The starting design is an antibody Fv set against a thioredoxin-like fold domain-containing protein from Ignavibacteria, with its heavy chain mostly on the target's loops and its light chain reaching along a strand.

Target sequence: MNIILLITNHCNACARAREQLKDIQSNNPEINADIRHINSFEDKRIFITPAWIVNGELFAYGDIDRDKLISKTKLRKNAVH

Starting design: VH: EVQLVESGGGLVQPGGSLRLSCAASEFTFDIYAMSWVRQAPGKGLEWVSVISVNGNTWYADSVKGRFTISRDNSKNTLYLQMNSLRAEDTGVYYCARADRPGFDYWGQGTLVTVSS VL: DIQMTQSPSSLSASVGDRVTITCQASQDINDILNWYQQKPGKAPKLLIFDATKLQTGVPSRFSASGSGTDFTFTISSLQPEDIATYYCHQLRLIPLTFGQGTRLEIK

The predicted pose of the binder on its target:
């Protein structure tokens, strides 16, 4: 599974999203994750940050819904909330 | 209290041009995508165009090639250059801020009337 | 392009009624769906984001549910100030399409 988190500078919501990604990876070490500035992303139709790209598809903007991510991707639930 | 104020609407003949402006205040303008949405009299909302934080632009097919969205981050202002106007372009034009998965703040709208 | 179909197109209800509006996407939008309220002569107002989450300051009588392609917006007890047109809106893919709207009136 691949997650790309798209961010911009000076973005408090992006800082929260980074922490959310760290928490997800701690329970799912198999995840291949990358954090990129939105300007470097090849799909120029992505226009809001933070943006969560899961297996090459836009999954969400903003804060990640962990229950939705788990149910649609069969990830393990985070043991620490 | 995010504020968005549109201006530049008016009466114009078919084939004419208008430039709309949206003055933004009370937020950090350059980190948000911005959009234009229009509404014909008595009709629903129609997305027109969006400009990303990095300056990439997209358009509805109905306006592509005729309208140009732009932004000036030093002036906290969003623009819509409308060329080759048609009667079906008549409506109220709103600017909106795109944050998270939503257009969370909208201006009051500016009326564009395209009529002979 | 993703088509957004709302039902009903218009609705008349009494104060205190439960009101339900539905929105169907032509393909999965990963719950990147919002609900807006537009009162006559006013700009739209964001009520619901991410299909289910209430925007700050929105009364608790408003709620929404659904996932994938089928979404529902509910007013639990209709108030006179809820007269408006309601729109669903997807932000999964450009073009960022709106539903056609549901005009809500009080009997």
């Amino acid at each position: 599974m691949n997650i790309i988190l798209l961010i911009t500078n000076h973005c408090n919501a992006c800082a929260r999203a980074r922490e959310q990604l760290k928490d997800i990876q701690s329970n799912n070490p198999e995840i291949n994750a990358d954090i990129r500035h939105i300007n470097s992303f090849e799909d120029k139709r992505i226009f809001i940050t933070p943006a969560w790209i899961v297996n090459g598809e836009l999954f969400a903007y903003g804060d990640i819904d962990r229950d939705k991510l788990i149910s649609k991707t069969k990830l393990r639930k985070n043991a620490v909330h | 209290e995010v504020q968005l104020v549109e201006s530049g609407g008016g009466l114009v003949q078919p084939g004419g041009s208008l430039r709309l402006s949206c003055a933004a205040s009370e937020f950090t303008f350059d980190i948000y995508a911005m959009s234009w949405v229009r509404q014909a009299p008595g009709k629903g909302l129609e997305w027109v165009s969006v400009i990303s934080v990095n300056g990439n632009t997209w358009y509805a097919d109905s306006v592509k090639g005729r309208f140009t969205i732009s932004r000036d981050n030093s002036k906290n202002t969003l623009y819509l250059q409308m060329n080759s106007l048609r009667a079906e372009d008549t409506g109220v034009y709103y600017c909106a801020r795109a944050d998270r998965p939503g257009f969370d703040y909208w201006g009051q709208g500016t009326l564009v009337t395209v009529s002979s | 392009d993703i088509q957004m179909t709302q039902s009903p197109s218009s609705l008349s209800a009494s104060v205190g009624d439960r009101v339900t509006i539905t929105c169907q996407a032509s393909q999965d939008i990963n719950d990147i769906l919002n609900w807006y309220q537009q009162k006559p002569g006013k700009a739209p107002k964001l009520l619901i984001f991410d299909a289910t989450k209430l925007q700050t300051g929105v009364p608790s009588r408003f709620s929404a549910s659904g996932s994938g392609t089928d979404f529902t917006f509910t007013i639990s007890s209709l108030q006179p100030e809820d007269i408006a047109t309601y729109y669903c809106h997807q932000l999964r893919l450009i073009p960022l399409t709106f539903g056609q709207g549901t005009r809500l009136e009080i009997k």

Binder residues carry H: or L: for the heavy or light chain, target residues have no prefix, and numbering is sequential along each chain. Target F47 is surrounded by H:A33, H:V50, H:S52, H:W58, L:I94 and L:L96. Along the strand, L:N30 and L:R92 hydrogen-bond to the L58 backbone, while H:P101 rests against Y61. All structures, and all verdicts on binding, are computed rather than measured. Each design is made from the best so far, the parent sequence, and compared with it.

The first design has S to G at position H:52, where the serine lies against F47. Here's my read on this replacement: a large predicted gain in affinity, so it becomes the parent sequence. Glycine hardly touches F47, but H:V53 gains a backbone-to-backbone hydrogen bond with it, and H:N54 trades its bond to N39 for one to the I46 backbone. Removing the side chain probably lets the two loops settle together.

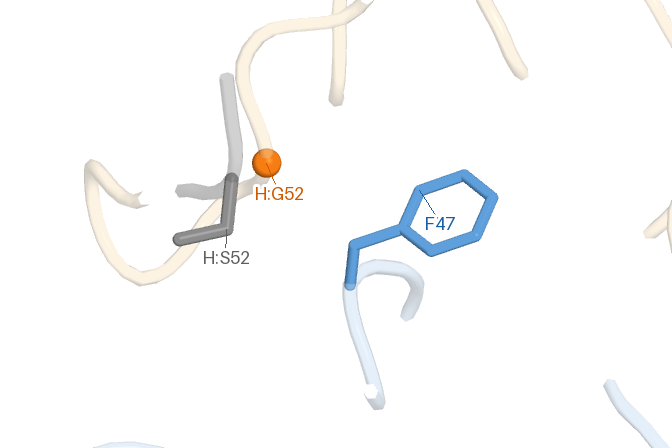
S to G at H:52 beside F47, with the old side chain gray, the new residue orange and the target blue. The close-ups each come from a single predicted structure, whose polar contacts are dashed; a bond that most other predictions lack is treated as absent in the text.

Next is V to N at position H:53, whose valine contacts T8 and I38 besides bonding to F47. Following this replacement, the complex shows impaired predicted binding. Asparagine only grazes T8 and T49, and the bonds to the F47 and I46 backbones disappear. The nonpolar valine seems to help seat this loop.

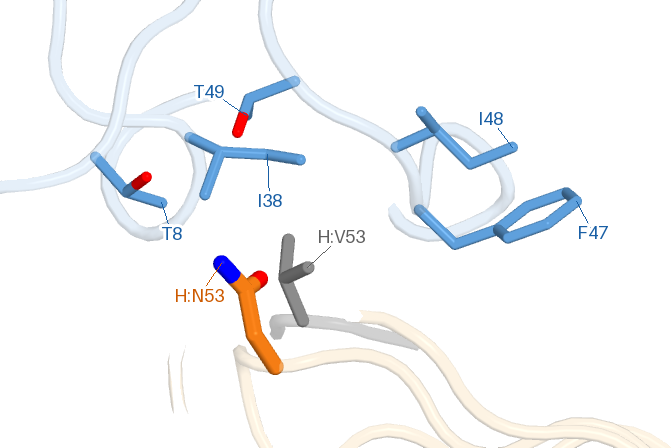
V to N at H:53, with T8, I38, F47 and T49.

N to P at position H:56 comes with L to A at position L:96. The asparagine brushes K44, and the leucine leans on F47. For binding to the target, the computed result is a loss relative to the parent sequence. Proline sits against K44, but alanine loses F47, and the same backbone bonds go. A stiffened loop or a gap beside F47 could be responsible.

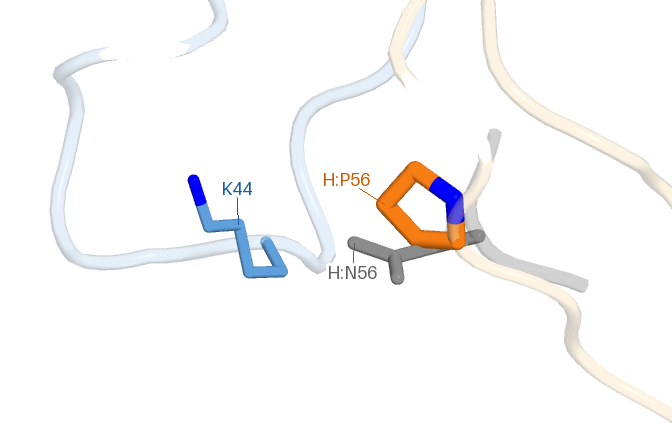
N to P at H:56, beside K44.

Now take V to E at position H:53 with R to K at position H:100. The valine meets T8, I38 and F47; the arginine touches A13, P50, Y61 and G62, near the likewise positive R16. With these replacements, predicted binding comes out much weaker. Glutamate hydrogen-bonds to T49 but gives up valine's contacts, and lysine finds no stable partner. Lost packing at both sites may contribute.

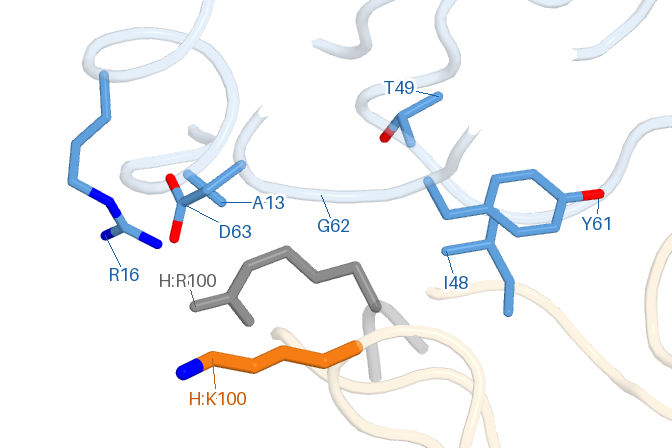
R to K at H:100, with A13, R16, Y61 and G62.

Another design pairs N to F at position H:54 with D to I at position H:99. The asparagine bonds to the K44 and I46 backbones, while the aspartate skims I48. My read on the pair: a large predicted loss in affinity. The binder cannot be placed reliably, so new contacts are unknown, though a phenyl ring could not reproduce those hydrogen bonds.

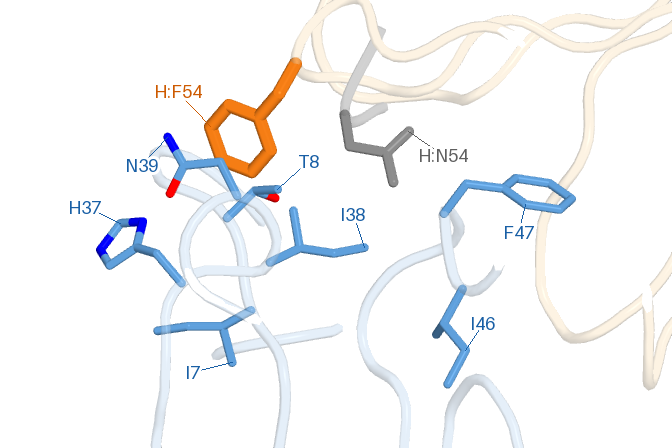
N to F at H:54, with I38, N39, I46 and F47.

N to K at position H:54 is tried with I to V at position H:31 and D to N at position H:99. Besides the backbone-bonding asparagine, this changes residues in light contact with N9, H10 and I48. Following these replacements, modelled binding is severely impaired, again without a trustworthy arrangement. Both designs remove H:N54, which suggests it matters, but both also remove H:D99.

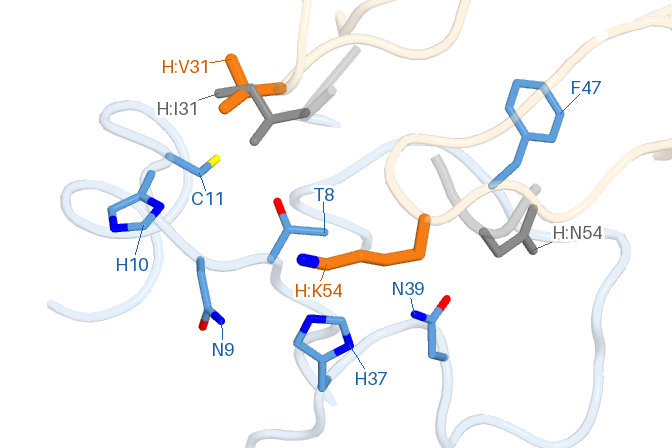
N to K at H:54 and I to V at H:31, with N9, H10, N39 and F47.

On the light chain, N to Y at position L:30 accompanies R to N at position L:92. The old asparagine hydrogen-bonds with L58 and K68, and the arginine lies against L58. The predicted result for binding is a large loss relative to the parent sequence. No dependable placement emerges, so a disturbed hold on the strand is only a guess.

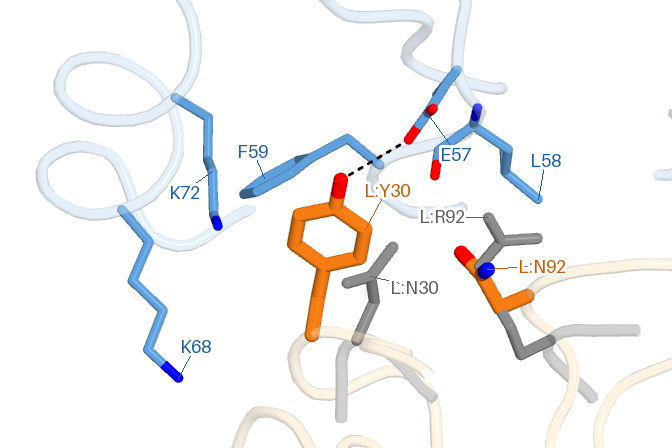
N to Y at L:30 and R to N at L:92, with E57, L58 and K68.

Then come F to I at position H:29 and I to D at position H:31. The phenylalanine has no lasting target contact, and the isoleucine brushes N9 and H10. With both, predicted binding comes out stronger, and they enter the parent sequence. H:I29 still makes no stable contact and H:D31 only grazes H10, so the contacts don't explain the gain.

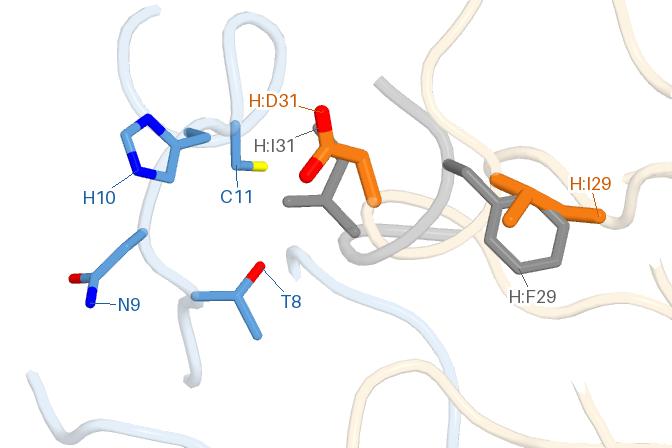
F to I at H:29 and I to D at H:31, with N9 and H10.

N to V at position L:30 is combined with L to F at position L:91. The asparagine bonds to the L58 backbone; the leucine lightly touches F47 and Y61. Here's my read: a predicted loss in affinity. Valine meets F59, phenylalanine meets F47, I48 and Y61, and L:R92 gains a salt bridge to E57. The lost hydrogen bond or the ring's bulk may outweigh these additions.

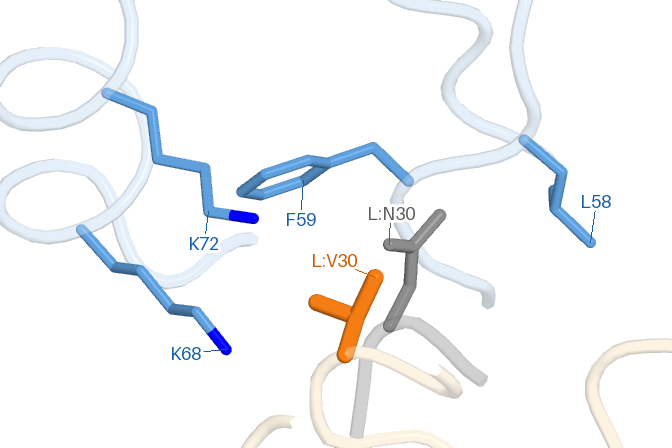
N to V at L:30, with L58, F59, K68 and K72.

N to V at position L:30 returns, again removing the L58 bond, now with A to L at position H:98, whose alanine just reaches I48. Following this pair, the complex shows impaired predicted binding. Valine contacts F59 and leucine contacts I48, while H:N54 loses its bond to K44. The shared valine may be a poor trade in these surroundings, although neither design isolates it.

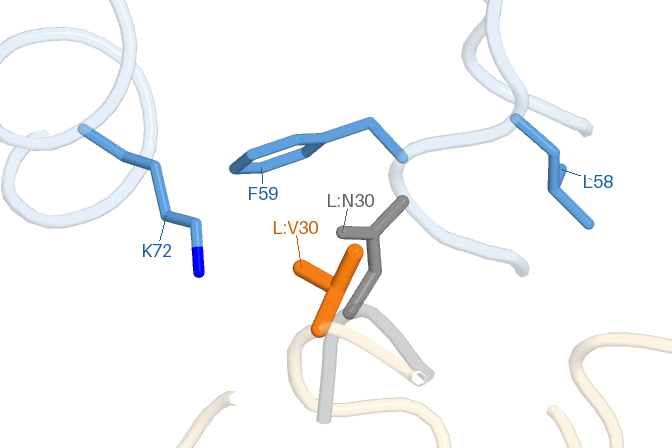
N to V at L:30, with L58, F59 and K72.

The next design has W to F at position H:58, R to H at position H:100 and L to F at position L:91. Tryptophan contacts R45, arginine contacts A13, P50 and G62 near R16, and leucine skims F47 and Y61. The computed binding result is rough parity, so the parent sequence stays. H:F58 touches R45 and F47, histidine keeps only G62, and L:F91 meets F47 and I48. Gains and losses may cancel.

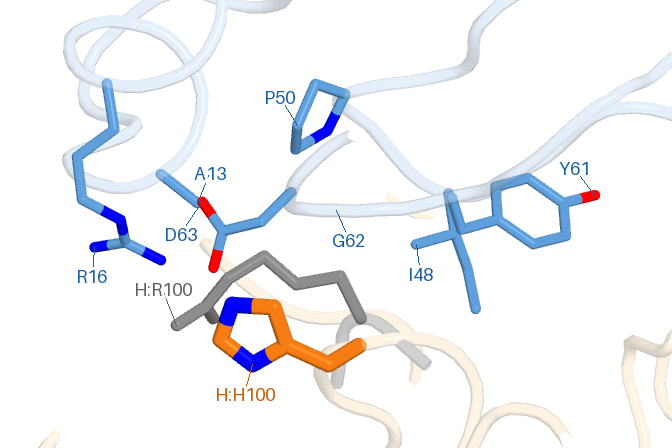
R to H at H:100, with A13, R16, P50 and G62.

W to F at position H:58 is then tested alone, changing the ring that rests on R45. With this replacement, predicted binding comes out about equal, and it is not adopted. Phenylalanine keeps the R45 contact, and the bond to the K44 backbone passes from H:N54 to H:N56. The smaller ring appears sufficient.

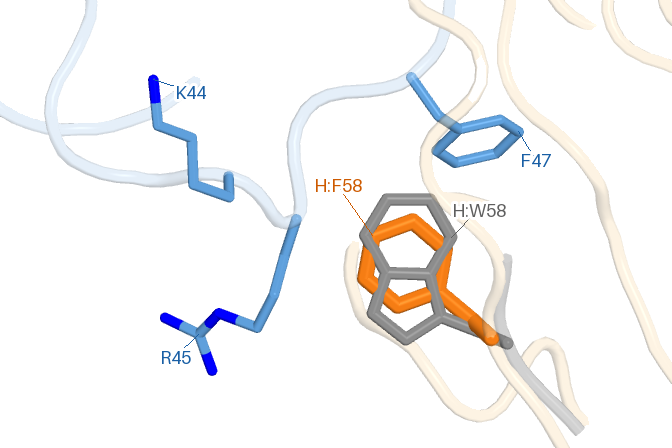
W to F at H:58, with K44, R45 and F47.

W to F at position H:58 and R to H at position H:100 now join L to R at position L:93. Tryptophan rests on R45, leucine grazes it, and arginine spans A13, P50 and G62. My read on the trio: a predicted gain in affinity, and all three are carried forward. Phenylalanine keeps R45 and histidine keeps G62. A mostly neutral histidine may ease repulsion from R16, yet L:R93 adds positive charge near R45, so the contacts give no clear explanation.

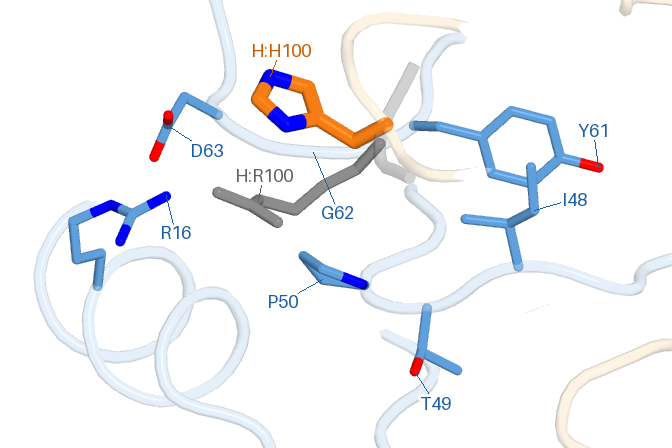
R to H at H:100, with R16, P50 and G62.

Next come V to S at position H:53, A to P at position H:98 and D to A at position L:50. Valine contacts T8, I38 and I48 and bonds to F47, alanine brushes I48, and aspartate brushes Y61, D63 and K68. Following these replacements, predicted binding is greatly impaired. All three new residues make only glancing contact, and the F47 and I46 backbone bonds vanish. This resembles the other polar replacements at H:53, though the accompanying changes may contribute.

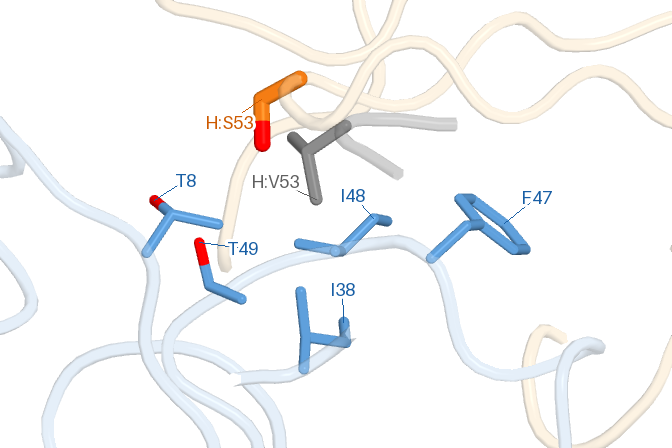
V to S at H:53, with T8, I38, F47 and I48.

N to V at position L:30 is now paired with D to W at position L:31. Here the asparagine bonds to K72 and the F59 backbone, and the aspartate forms a salt bridge with K68. The predicted result for binding is a gain over the parent sequence, and both are kept. Valine, tryptophan and L:I32 all contact F59, with tryptophan also against K68. A joint hydrophobic patch may repay the lost polar bonds where valine without tryptophan did not.

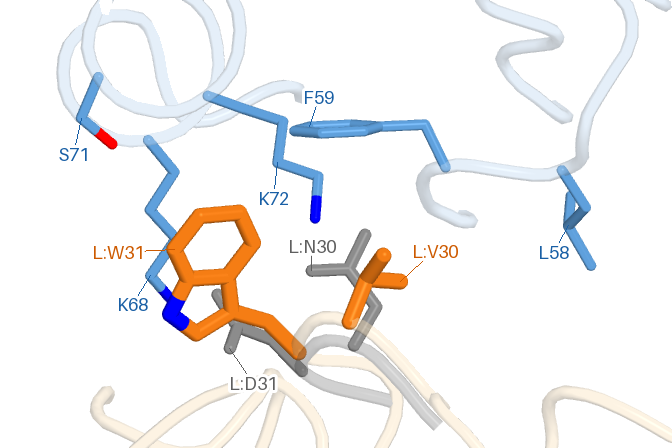
N to V at L:30 and D to W at L:31, with F59, K68 and K72.

A to L at position H:98 comes with D to E at position H:104 and W to S at position L:31. Alanine touches I48, aspartate has no stable contact, and tryptophan covers F59 and K68. With these, predicted binding comes out weaker. Leucine reaches F47 and I48 and glutamate remains unengaged, while serine merely skims K68. The binder shifts and H:V53 loses its F47 bond. Losing the tryptophan's broad surface is a plausible cause.

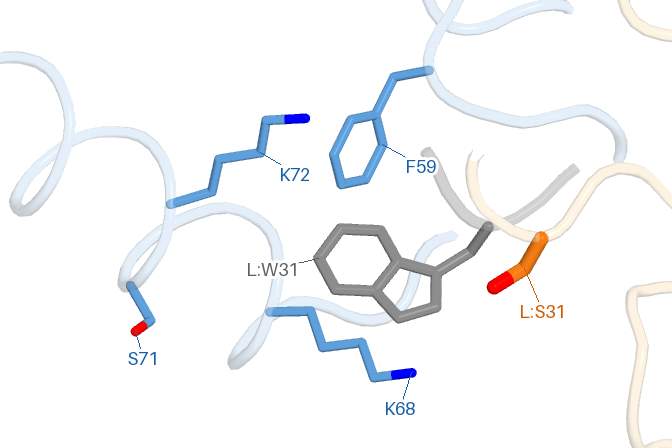
W to S at L:31, with F59 and K68.

A to L at position H:98 is also tried alone, enlarging the side chain against I48. Here's my read: probably no real difference in predicted affinity, so the parent sequence stands. Leucine contacts both F47 and I48 and appears tolerated, which points to its companions, or the combination, for the previous loss.

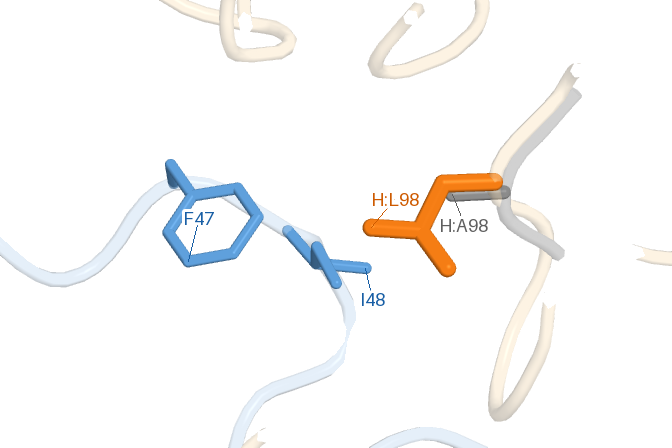
A to L at H:98, with F47 and I48.

The best design overall is: VH: EVQLVESGGGLVQPGGSLRLSCAASEFTIDDYAMSWVRQAPGKGLEWVSVIGVNGNTFYADSVKGRFTISRDNSKNTLYLQMNSLRAEDTGVYYCARADHPGFDYWGQGTLVTVSS VL: DIQMTQSPSSLSASVGDRVTITCQASQDIVWILNWYQQKPGKAPKLLIFDATKLQTGVPSRFSASGSGTDFTFTISSLQPEDIATYYCHQLRRIPLTFGQGTRLEIK

It carries H:I29, H:D31, H:G52, H:F58, H:H100, L:V30, L:W31 and L:R93. It is predicted to bind far better than the starting design, and its interface is modelled with confidence.

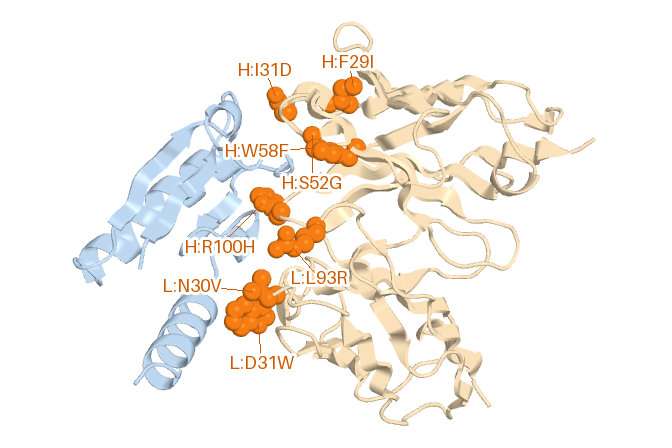
The final complex, target pale blue and binder pale orange, with side chains that differ from the start as orange spheres.

The predictions favor a nonpolar pocket around F47, built from H:A33, H:V50, L:L91, L:I94 and L:L96. Beside it they favor glycine at H:52, the one gain traced to a single replacement, then a nonpolar valine at H:53 with its backbone bonded to F47, and a hydrogen-bonding asparagine at H:54. Either tryptophan or phenylalanine serves at H:58 against R45, and extra bulk at H:98 brings no evident benefit.

Along the strand, they favor hydrophobic cover for F59 from L:V30, L:W31 and L:I32 together, with H:P101 on Y61. Polar partners ring this patch in the final model: L:R92 with E57, L:D28 with K72, L:D50 with K68, L:K53 with D65 and H:H100 with R16. They disfavor polar side chains at H:53 and, on evidence from combined replacements only, large residues at H:54, shrinking L:L96 or L:W31, and valine at L:30 without the neighboring tryptophan.